Variants of a minibinder against a DUF86 domain-containing protein

The target was a DUF86 domain-containing protein from Cyanophyceae.

Target sequence: MTPRKIRDFLNDMISSIDLTQEFIAGLTFKTFEDDQKTIFAVSRAIEIIGEASKQIPKEICEQYSAIPWKAIAGMRDKMIHHYFGVNLKILWNTVNNDLPVLKPELLKILNNLTD

Starting binder sequence: QKEELKKIALKYKEESLKILERLYKEGKISDLIYNLLKSSINDIKFSLEDGDDFDYIFDYIEWIFDLLDQYE

The predicted pose of the binder on its target:
Amino acid sequence: MTPRKIRDFLNDMISSIDLTQEFIAGLTFKTFEDDQKTIFAVSRAIEIIGEASKQIPKEICEQYSAIPWKAIAGMRDKMIHHYFGVNLKILWNTVNNDLPVLKPELLKILNNLTD
Amino acid sequence: QKEELKKIALKYKEESLKILERLYKEGKISDLIYNLLKSSINDIKFSLEDGDDFDYIFDYIEWIFDLLDQYE
Repeated sequence: MTPRKIRDFLNDMISSIDLTQEFIAGLTFKTFEDDQKTIFAVSRAIEIIGEASKQIPKEICEQYSAIPWKAIAGMRDKMIHHYFGVNLKILWNTVNNDLPVLKPELLKILNNLTD
Repeated sequence: QKEELKKIALKYKEESLKILERLYKEGKISDLIYNLLKSSINDIKFSLEDGDDFDYIFDYIEWIFDLLDQYE
């Protein structure tokens, strides 16, 4: 896989994280759980993050082993199967607490890639 | 029977937290992995509080233990 293709997948992850932050801006959990459009948009963004993470070469994942690549790849399956109240809270907490701390680690990979 | 299943799930949540803390103290996982897995483990409580299906909750718990196993 070329560095350009790796960069595209990392950018997909980063831009999808940014979109989740934009989508939930100004919401509380109570307003989020009644906002079906936002739930679908956030869920789709998480699908993109998980799918793109699976495309990152093992060599890169091993170099950046501080990132929980398996957990990122699996988070879609855990959230999308359950659009009931508990999965919505997990979805909400993932977007608010987990994705923002992941973004700077992905940026480190981008900054170190060479063409 | 629901109350007994809740107690079992909470026992697994506590066991997984103990494993996570041990792995962190041993230097086997990064701060990022620790924080994200701790967040995932704590979500078991939210799943229980909102009355999720126990088949889902125990599948989620199994996934947590699979994640932890990769760092043993």

All structures and binding effects here came from computation rather than measurement.

The first variant carried I33Y, in the binder's second helix, where Ile33 lay against the target loop residues Ala66, Ile67 and Pro68. With I33Y introduced, predicted affinity fell sharply. The variant could not be placed on the target with confidence, possibly because an aromatic ring did not fit so close to the loop. The starting sequence remained the working design.

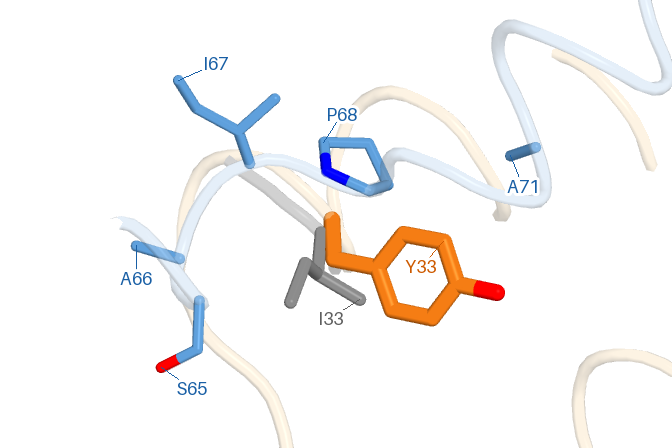
I33Y beside target Ala66, Ile67 and Pro68, with the old side chain in gray, the new one in orange and target residues in blue. Dashes in these pictures mark polar contacts in a single prediction; only those that persist from model to model count as bonds in the text.

One turn along that helix, L36F replaced a leucine that touched target Pro68 and Asp98. This change was expected to strengthen the complex greatly. Phe36 kept those partners and also reached target Ala71, Ile72 and Leu102, while binder Asp52 gained a hydrogen bond to target Asn87. The ring probably filled a largely hydrophobic hollow between target helices that leucine had left partly empty. L36F was carried into the working design.

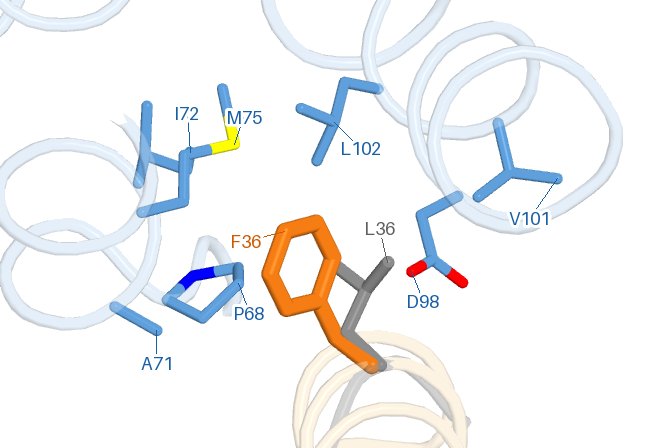
L36F among target Pro68, Ala71, Ile72, Asp98 and Leu102.

D43T changed a second-helix aspartate that rested on target Ile90. On this prediction, D43T made binding weaker. Thr43 touched target Ile90 and Asn93, but binder Phe36 lost target Leu102 and binder Phe46 lost target Ile90. Threonine removes a charge and branches next to the backbone, which helices tend to dislike, and either effect could have disturbed the neighboring packing.

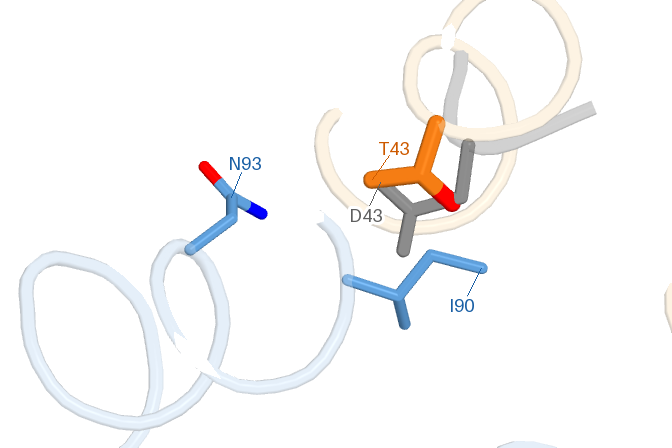
D43T with target Ile90 and Asn93.

F46Y added a hydroxyl to a second-helix ring that lay on target Lys89 and Ile90. Predicted binding held steady against the working design. Tyr46 kept that packing and hydrogen-bonded to target Asn93 and, through its backbone, to target Asn87. These bonds may only have repaid the cost of taking polar groups out of water, and Phe46 stayed.

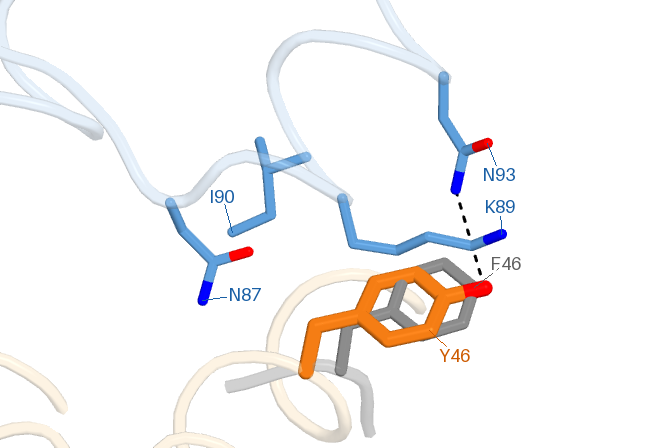
F46Y near target Asn87, Lys89, Ile90 and Asn93.

F36G removed the side chain that contacted target Pro68, Ala71, Ile72, Asp98 and Leu102. The change severely compromised computed affinity, and no reliable bound arrangement emerged. Glycine would leave the hollow empty and make the helix more flexible, and both probably contributed.

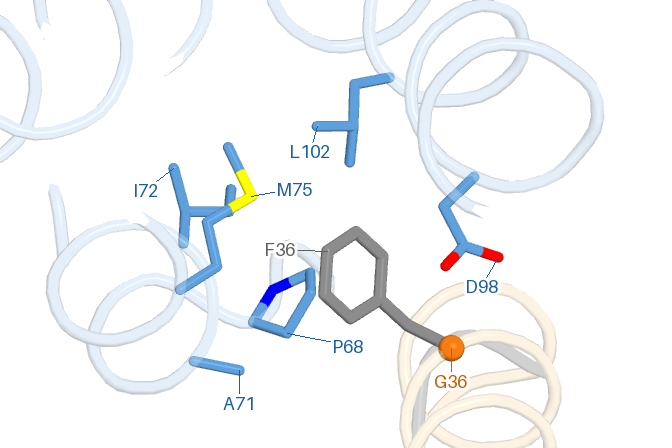
F36G laid onto the earlier design's pose, with target Pro68, Ala71, Ile72, Asp98 and Leu102.

I29V shortened a residue in the loop before the binder's second helix, where Ile29 had no lasting contact with the target. Modelled binding after I29V remained comparable. Val29 did not engage the target either, so the missing methyl group seemed to matter little. The change was not kept.

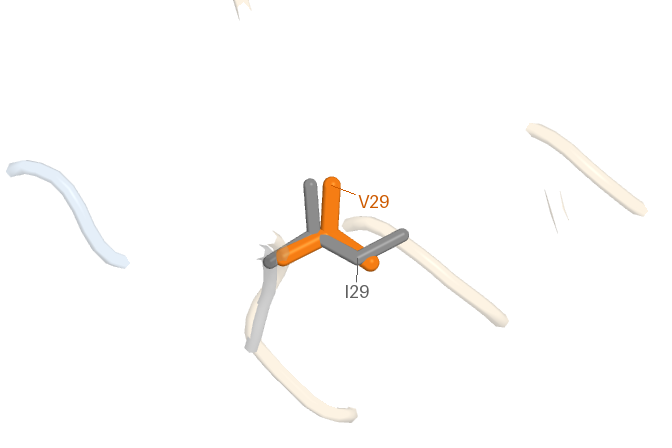
I29V, with no target residue close enough to draw.

D43V returned to the aspartate beside target Ile90, this time with a fully nonpolar replacement. With valine introduced, predicted affinity dropped steeply. Val43 touched target Ile90 and Asn93, binder Ser39 gained a hydrogen bond to target Asn93, and binder Asp50 met target Lys89. As with threonine, though, binder Phe36 and Phe46 lost target Leu102 and Ile90, respectively. Both replacements were uncharged and beta-branched, and valine may have fared worse because it lacked even a hydroxyl.

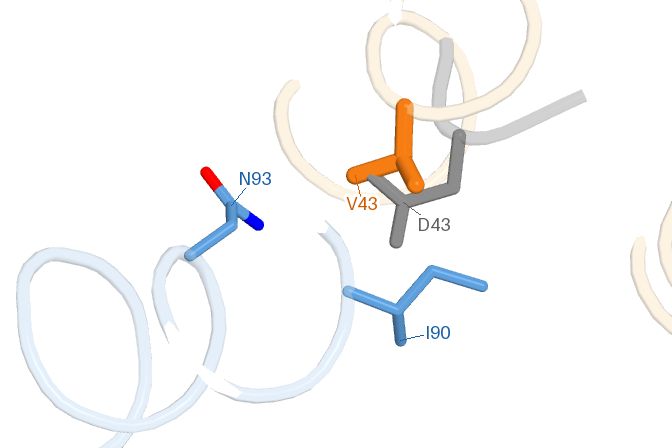
D43V with target Ile90 and Asn93.

I33L swapped the isoleucine on target Ala66, Ile67 and Pro68 for its isomer. This was expected to weaken the complex drastically, and the prediction gave no trustworthy placement of the binder. Since the two residues are the same size, shape was the likely problem. Leucine branches farther from the backbone and, like tyrosine, may have put bulk where the target loop left no room.

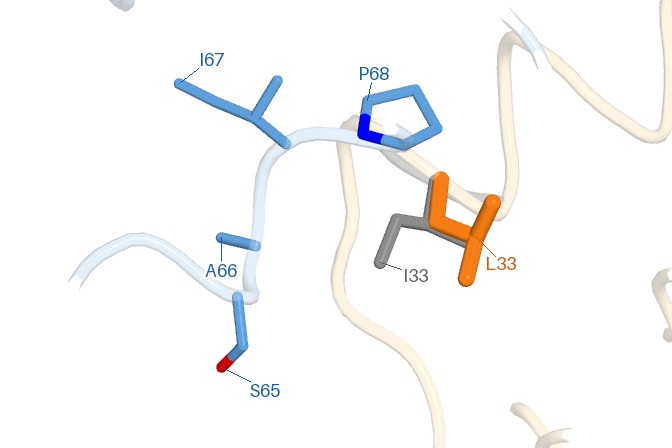
I33L next to target Ser65, Ala66, Ile67 and Pro68.

S30Y altered a binder loop serine that touched target Ala66 and hydrogen-bonded to its backbone. On this prediction, binding became much weaker. Tyr30 found no stable partner, and binder Trp63 lost contact with target Met75. Serine's short reach probably pinned the two loops together, whereas tyrosine carried its hydroxyl too far out to make the same bond.

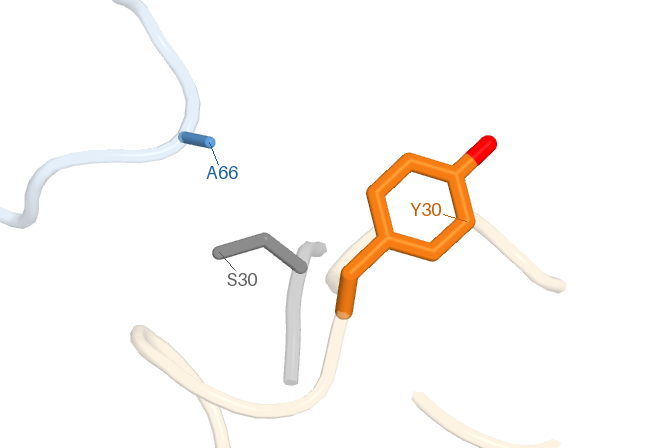
S30Y beside target Ala66.

S40R lengthened a second-helix serine that had made no consistent contact with the target. Predicted binding improved over the working design. Arg40 lay against target Met79, hydrogen-bonded to target Thr94 and formed a salt bridge with target Asp98. Binder Phe36, Phe46 and Asp50 also picked up target Met75, Asn93 and Lys89, respectively. Arginine apparently spanned a gap that serine could not, bringing a positive charge to an acidic partner. S40R joined L36F in the working design.

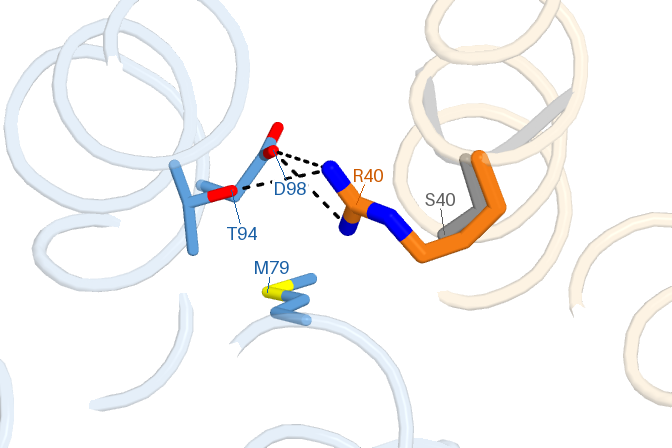
S40R with target Met79, Thr94 and Asp98.

In the third helix, D66E extended an aspartate that formed a salt bridge with target Lys70. The change spared predicted affinity. Glu66 only grazed that lysine, suggesting that the bridge had been worth little, as is common for ion pairs exposed to water. Asp66 was retained.

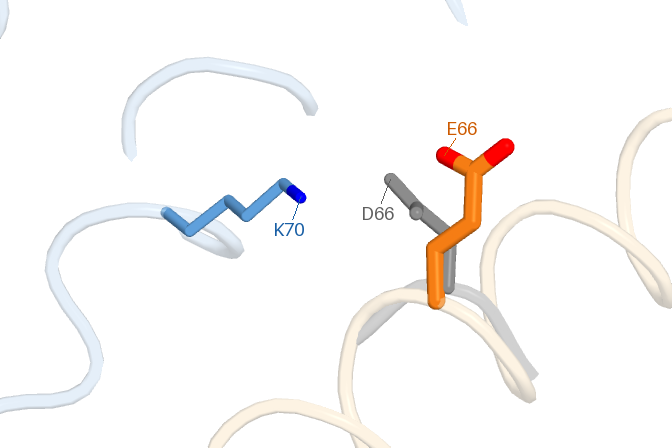
D66E beside target Lys70.

K18E reversed a charge on the first helix, where Lys18 had no regular target partner. Computed binding after K18E stayed comparable. Glu18 was also out of contact, probably too distant for its charge to matter, and the working design kept lysine.

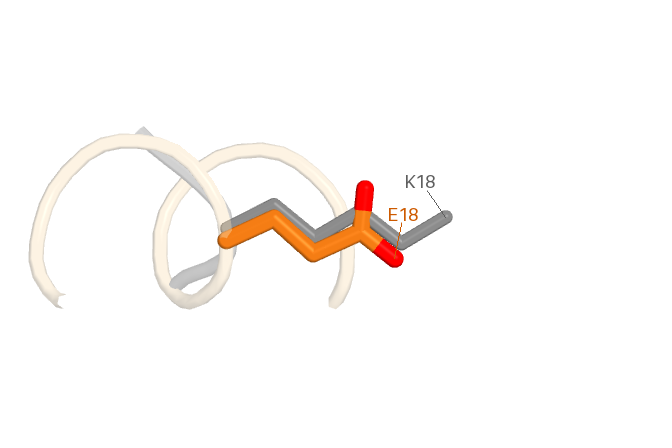
K18E, with no target residue near enough to show.

D50Q neutralized an aspartate at the end of the second helix that hydrogen-bonded to target Asn87 and sat against target Lys89 in a salt bridge. With D50Q introduced, modelled affinity held steady. Gln50 merely touched target Asn87, while binder Phe46 and Asp52 lost their packing against target Asn93 and Asn87, respectively. The contacts did not explain why these losses cost so little. Asp50 stayed.

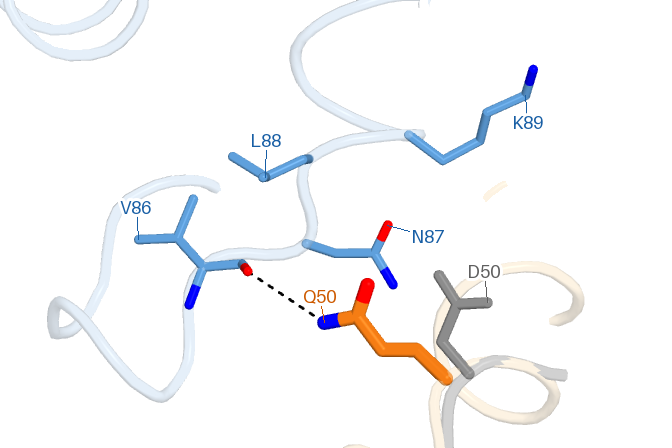
D50Q near target Asn87 and Lys89.

I33V trimmed a methyl group from the isoleucine lying on target Ala66, Ile67 and Pro68. It was expected to leave the complex essentially unchanged in strength. Val33 retained only target Pro68. Unlike leucine or tyrosine, valine fits within isoleucine's outline, which may be why it was tolerated. The change was not adopted.

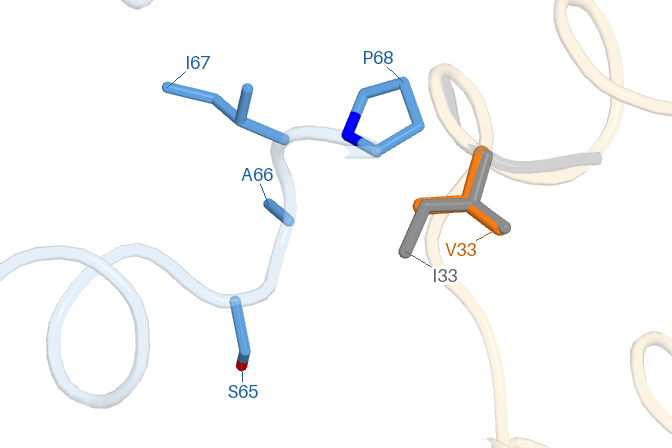
I33V alongside target Ala66, Ile67 and Pro68.

E14K replaced a first-helix glutamate that had no persistent contact with the target. On this prediction, it made binding no different. Lys14 found no partner either, consistent with this helix lying outside the interface, and Glu14 remained.

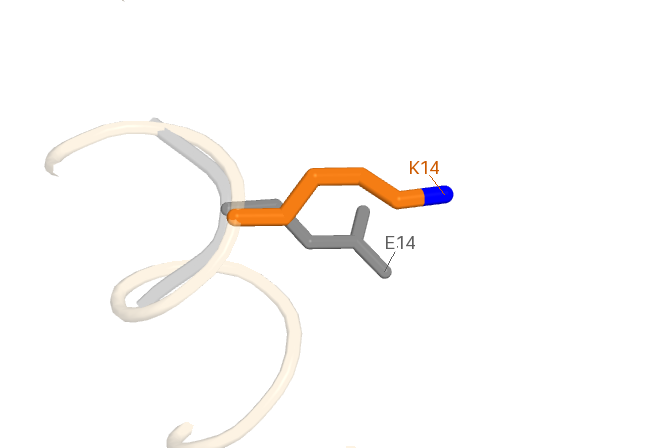
E14K, with no target residue within drawing range.

I33A cut the side chain facing target Ala66, Ile67 and Pro68 back to a methyl group. Predicted binding stayed level with the working design, although Ala33 only brushed target Ala66 and Pro68. Taken together, the variants here suggested that avoiding a clash mattered more than filling the space. Ile33 was kept.

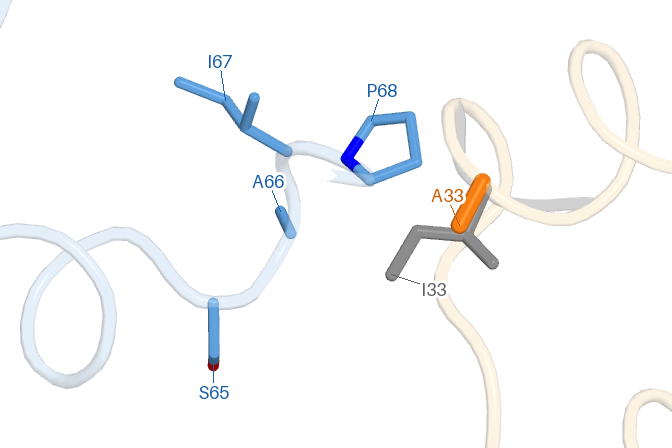
I33A facing target Ala66, Ile67 and Pro68.

E49W put a large aromatic residue in place of a second-helix glutamate that only skimmed target Lys89. The change compromised computed affinity. Trp49 never settled on the target, and binder Asp50 lost its packing and salt bridge with target Lys89. Binder Phe36 traded target Met75 for Ile72, and binder Asp53 gained packing and a hydrogen bond with target His81. Lost negative charge near the lysine or a shift in the whole fit may have been responsible. The broken bridge alone seemed insufficient, since D50Q had lost it harmlessly.

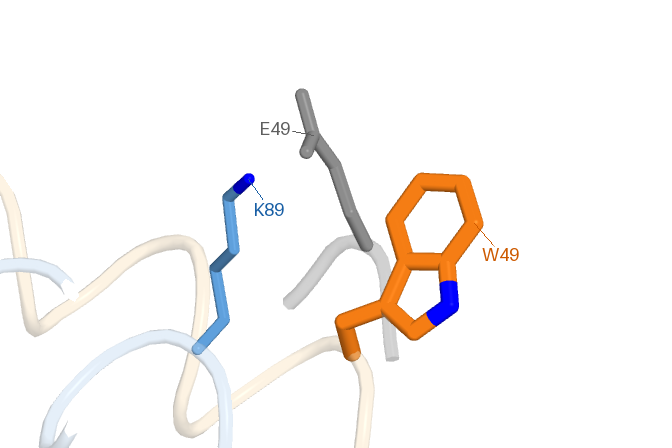
E49W near target Lys89.

L32V shortened a leucine early in the second helix that touched target Ile67, Pro68, Val101, Leu102 and Glu105. Modelled binding after L32V remained comparable. Val32 held only target Val101 and Glu105, so a smaller nonpolar group apparently covered enough of this patch. The working design retained Leu32.

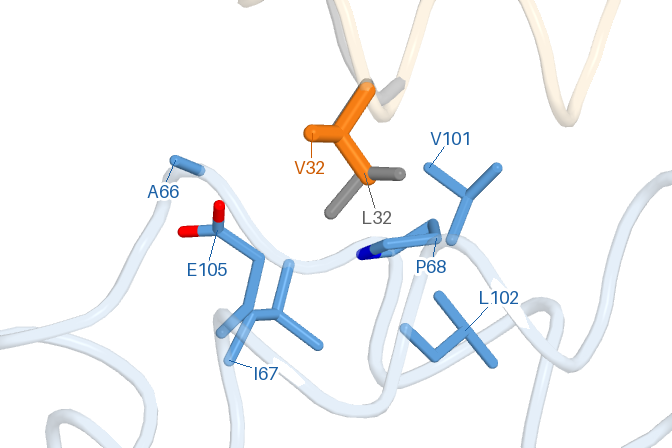
L32V among target Ile67, Pro68, Val101, Leu102 and Glu105.

D59E lengthened a third-helix aspartate that was salt-bridged to target Lys78. With D59E introduced, predicted affinity held steady. Glu59 gave up the bridge and made only glancing contact with target His81, suggesting another dispensable ion pair. Asp59 stayed.

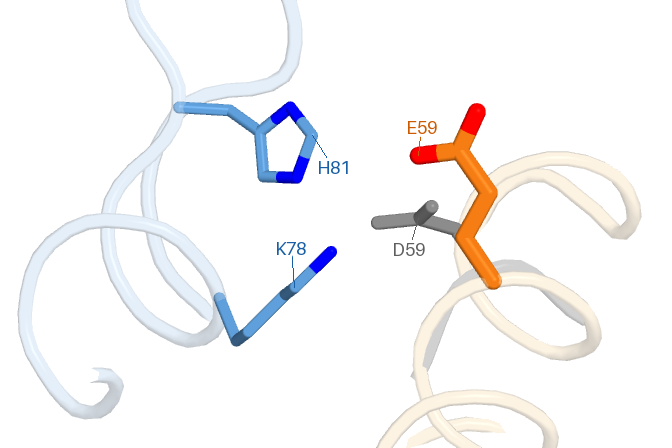
D59E with target Lys78 and His81.

The best design overall carried L36F and S40R. It had a confidently modelled interface and was predicted to bind far better than the start.

Final binder sequence: QKEELKKIALKYKEESLKILERLYKEGKISDLIYNFLKSRINDIKFSLEDGDDFDYIFDYIEWIFDLLDQYE

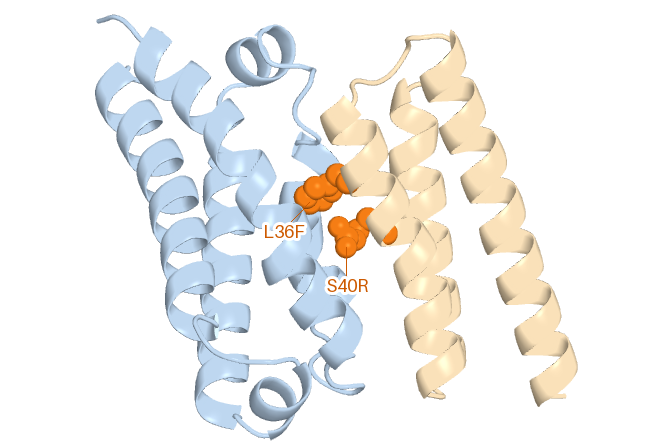
The whole final complex, with the target in pale blue, the binder in pale orange and the side chains from L36F and S40R as orange spheres.

The predictions favored a binder that met this target with its second and third helices. Binder position 36 did best with a large hydrophobic ring, phenylalanine, against target Pro68, Ala71, Met75 and Leu102. Position 40 benefited from a long, positive arginine reaching target Thr94 and Asp98. A small hydrogen-bonding serine was preferred at binder position 30, and aspartate at 43, while position 46 accepted either phenylalanine or tyrosine. Binder Tyr56, Tyr60, Trp63 and Leu67 covered the target helix around Lys70 to Met79, but they were never varied, so their individual importance remained untested.

The predictions disfavored glycine at binder position 36, tyrosine at 30, threonine or valine at 43, tryptophan at 49, and leucine or tyrosine at 33, where isoleucine, valine and alanine all served. They were largely indifferent to the charge reversals on the first helix and to losing any one of the salt bridges at 50, 59 or 66. Above all, they favored filling the hydrophobic hollow and reaching target Asp98 without crowding the target loop from Ala66 to Pro68.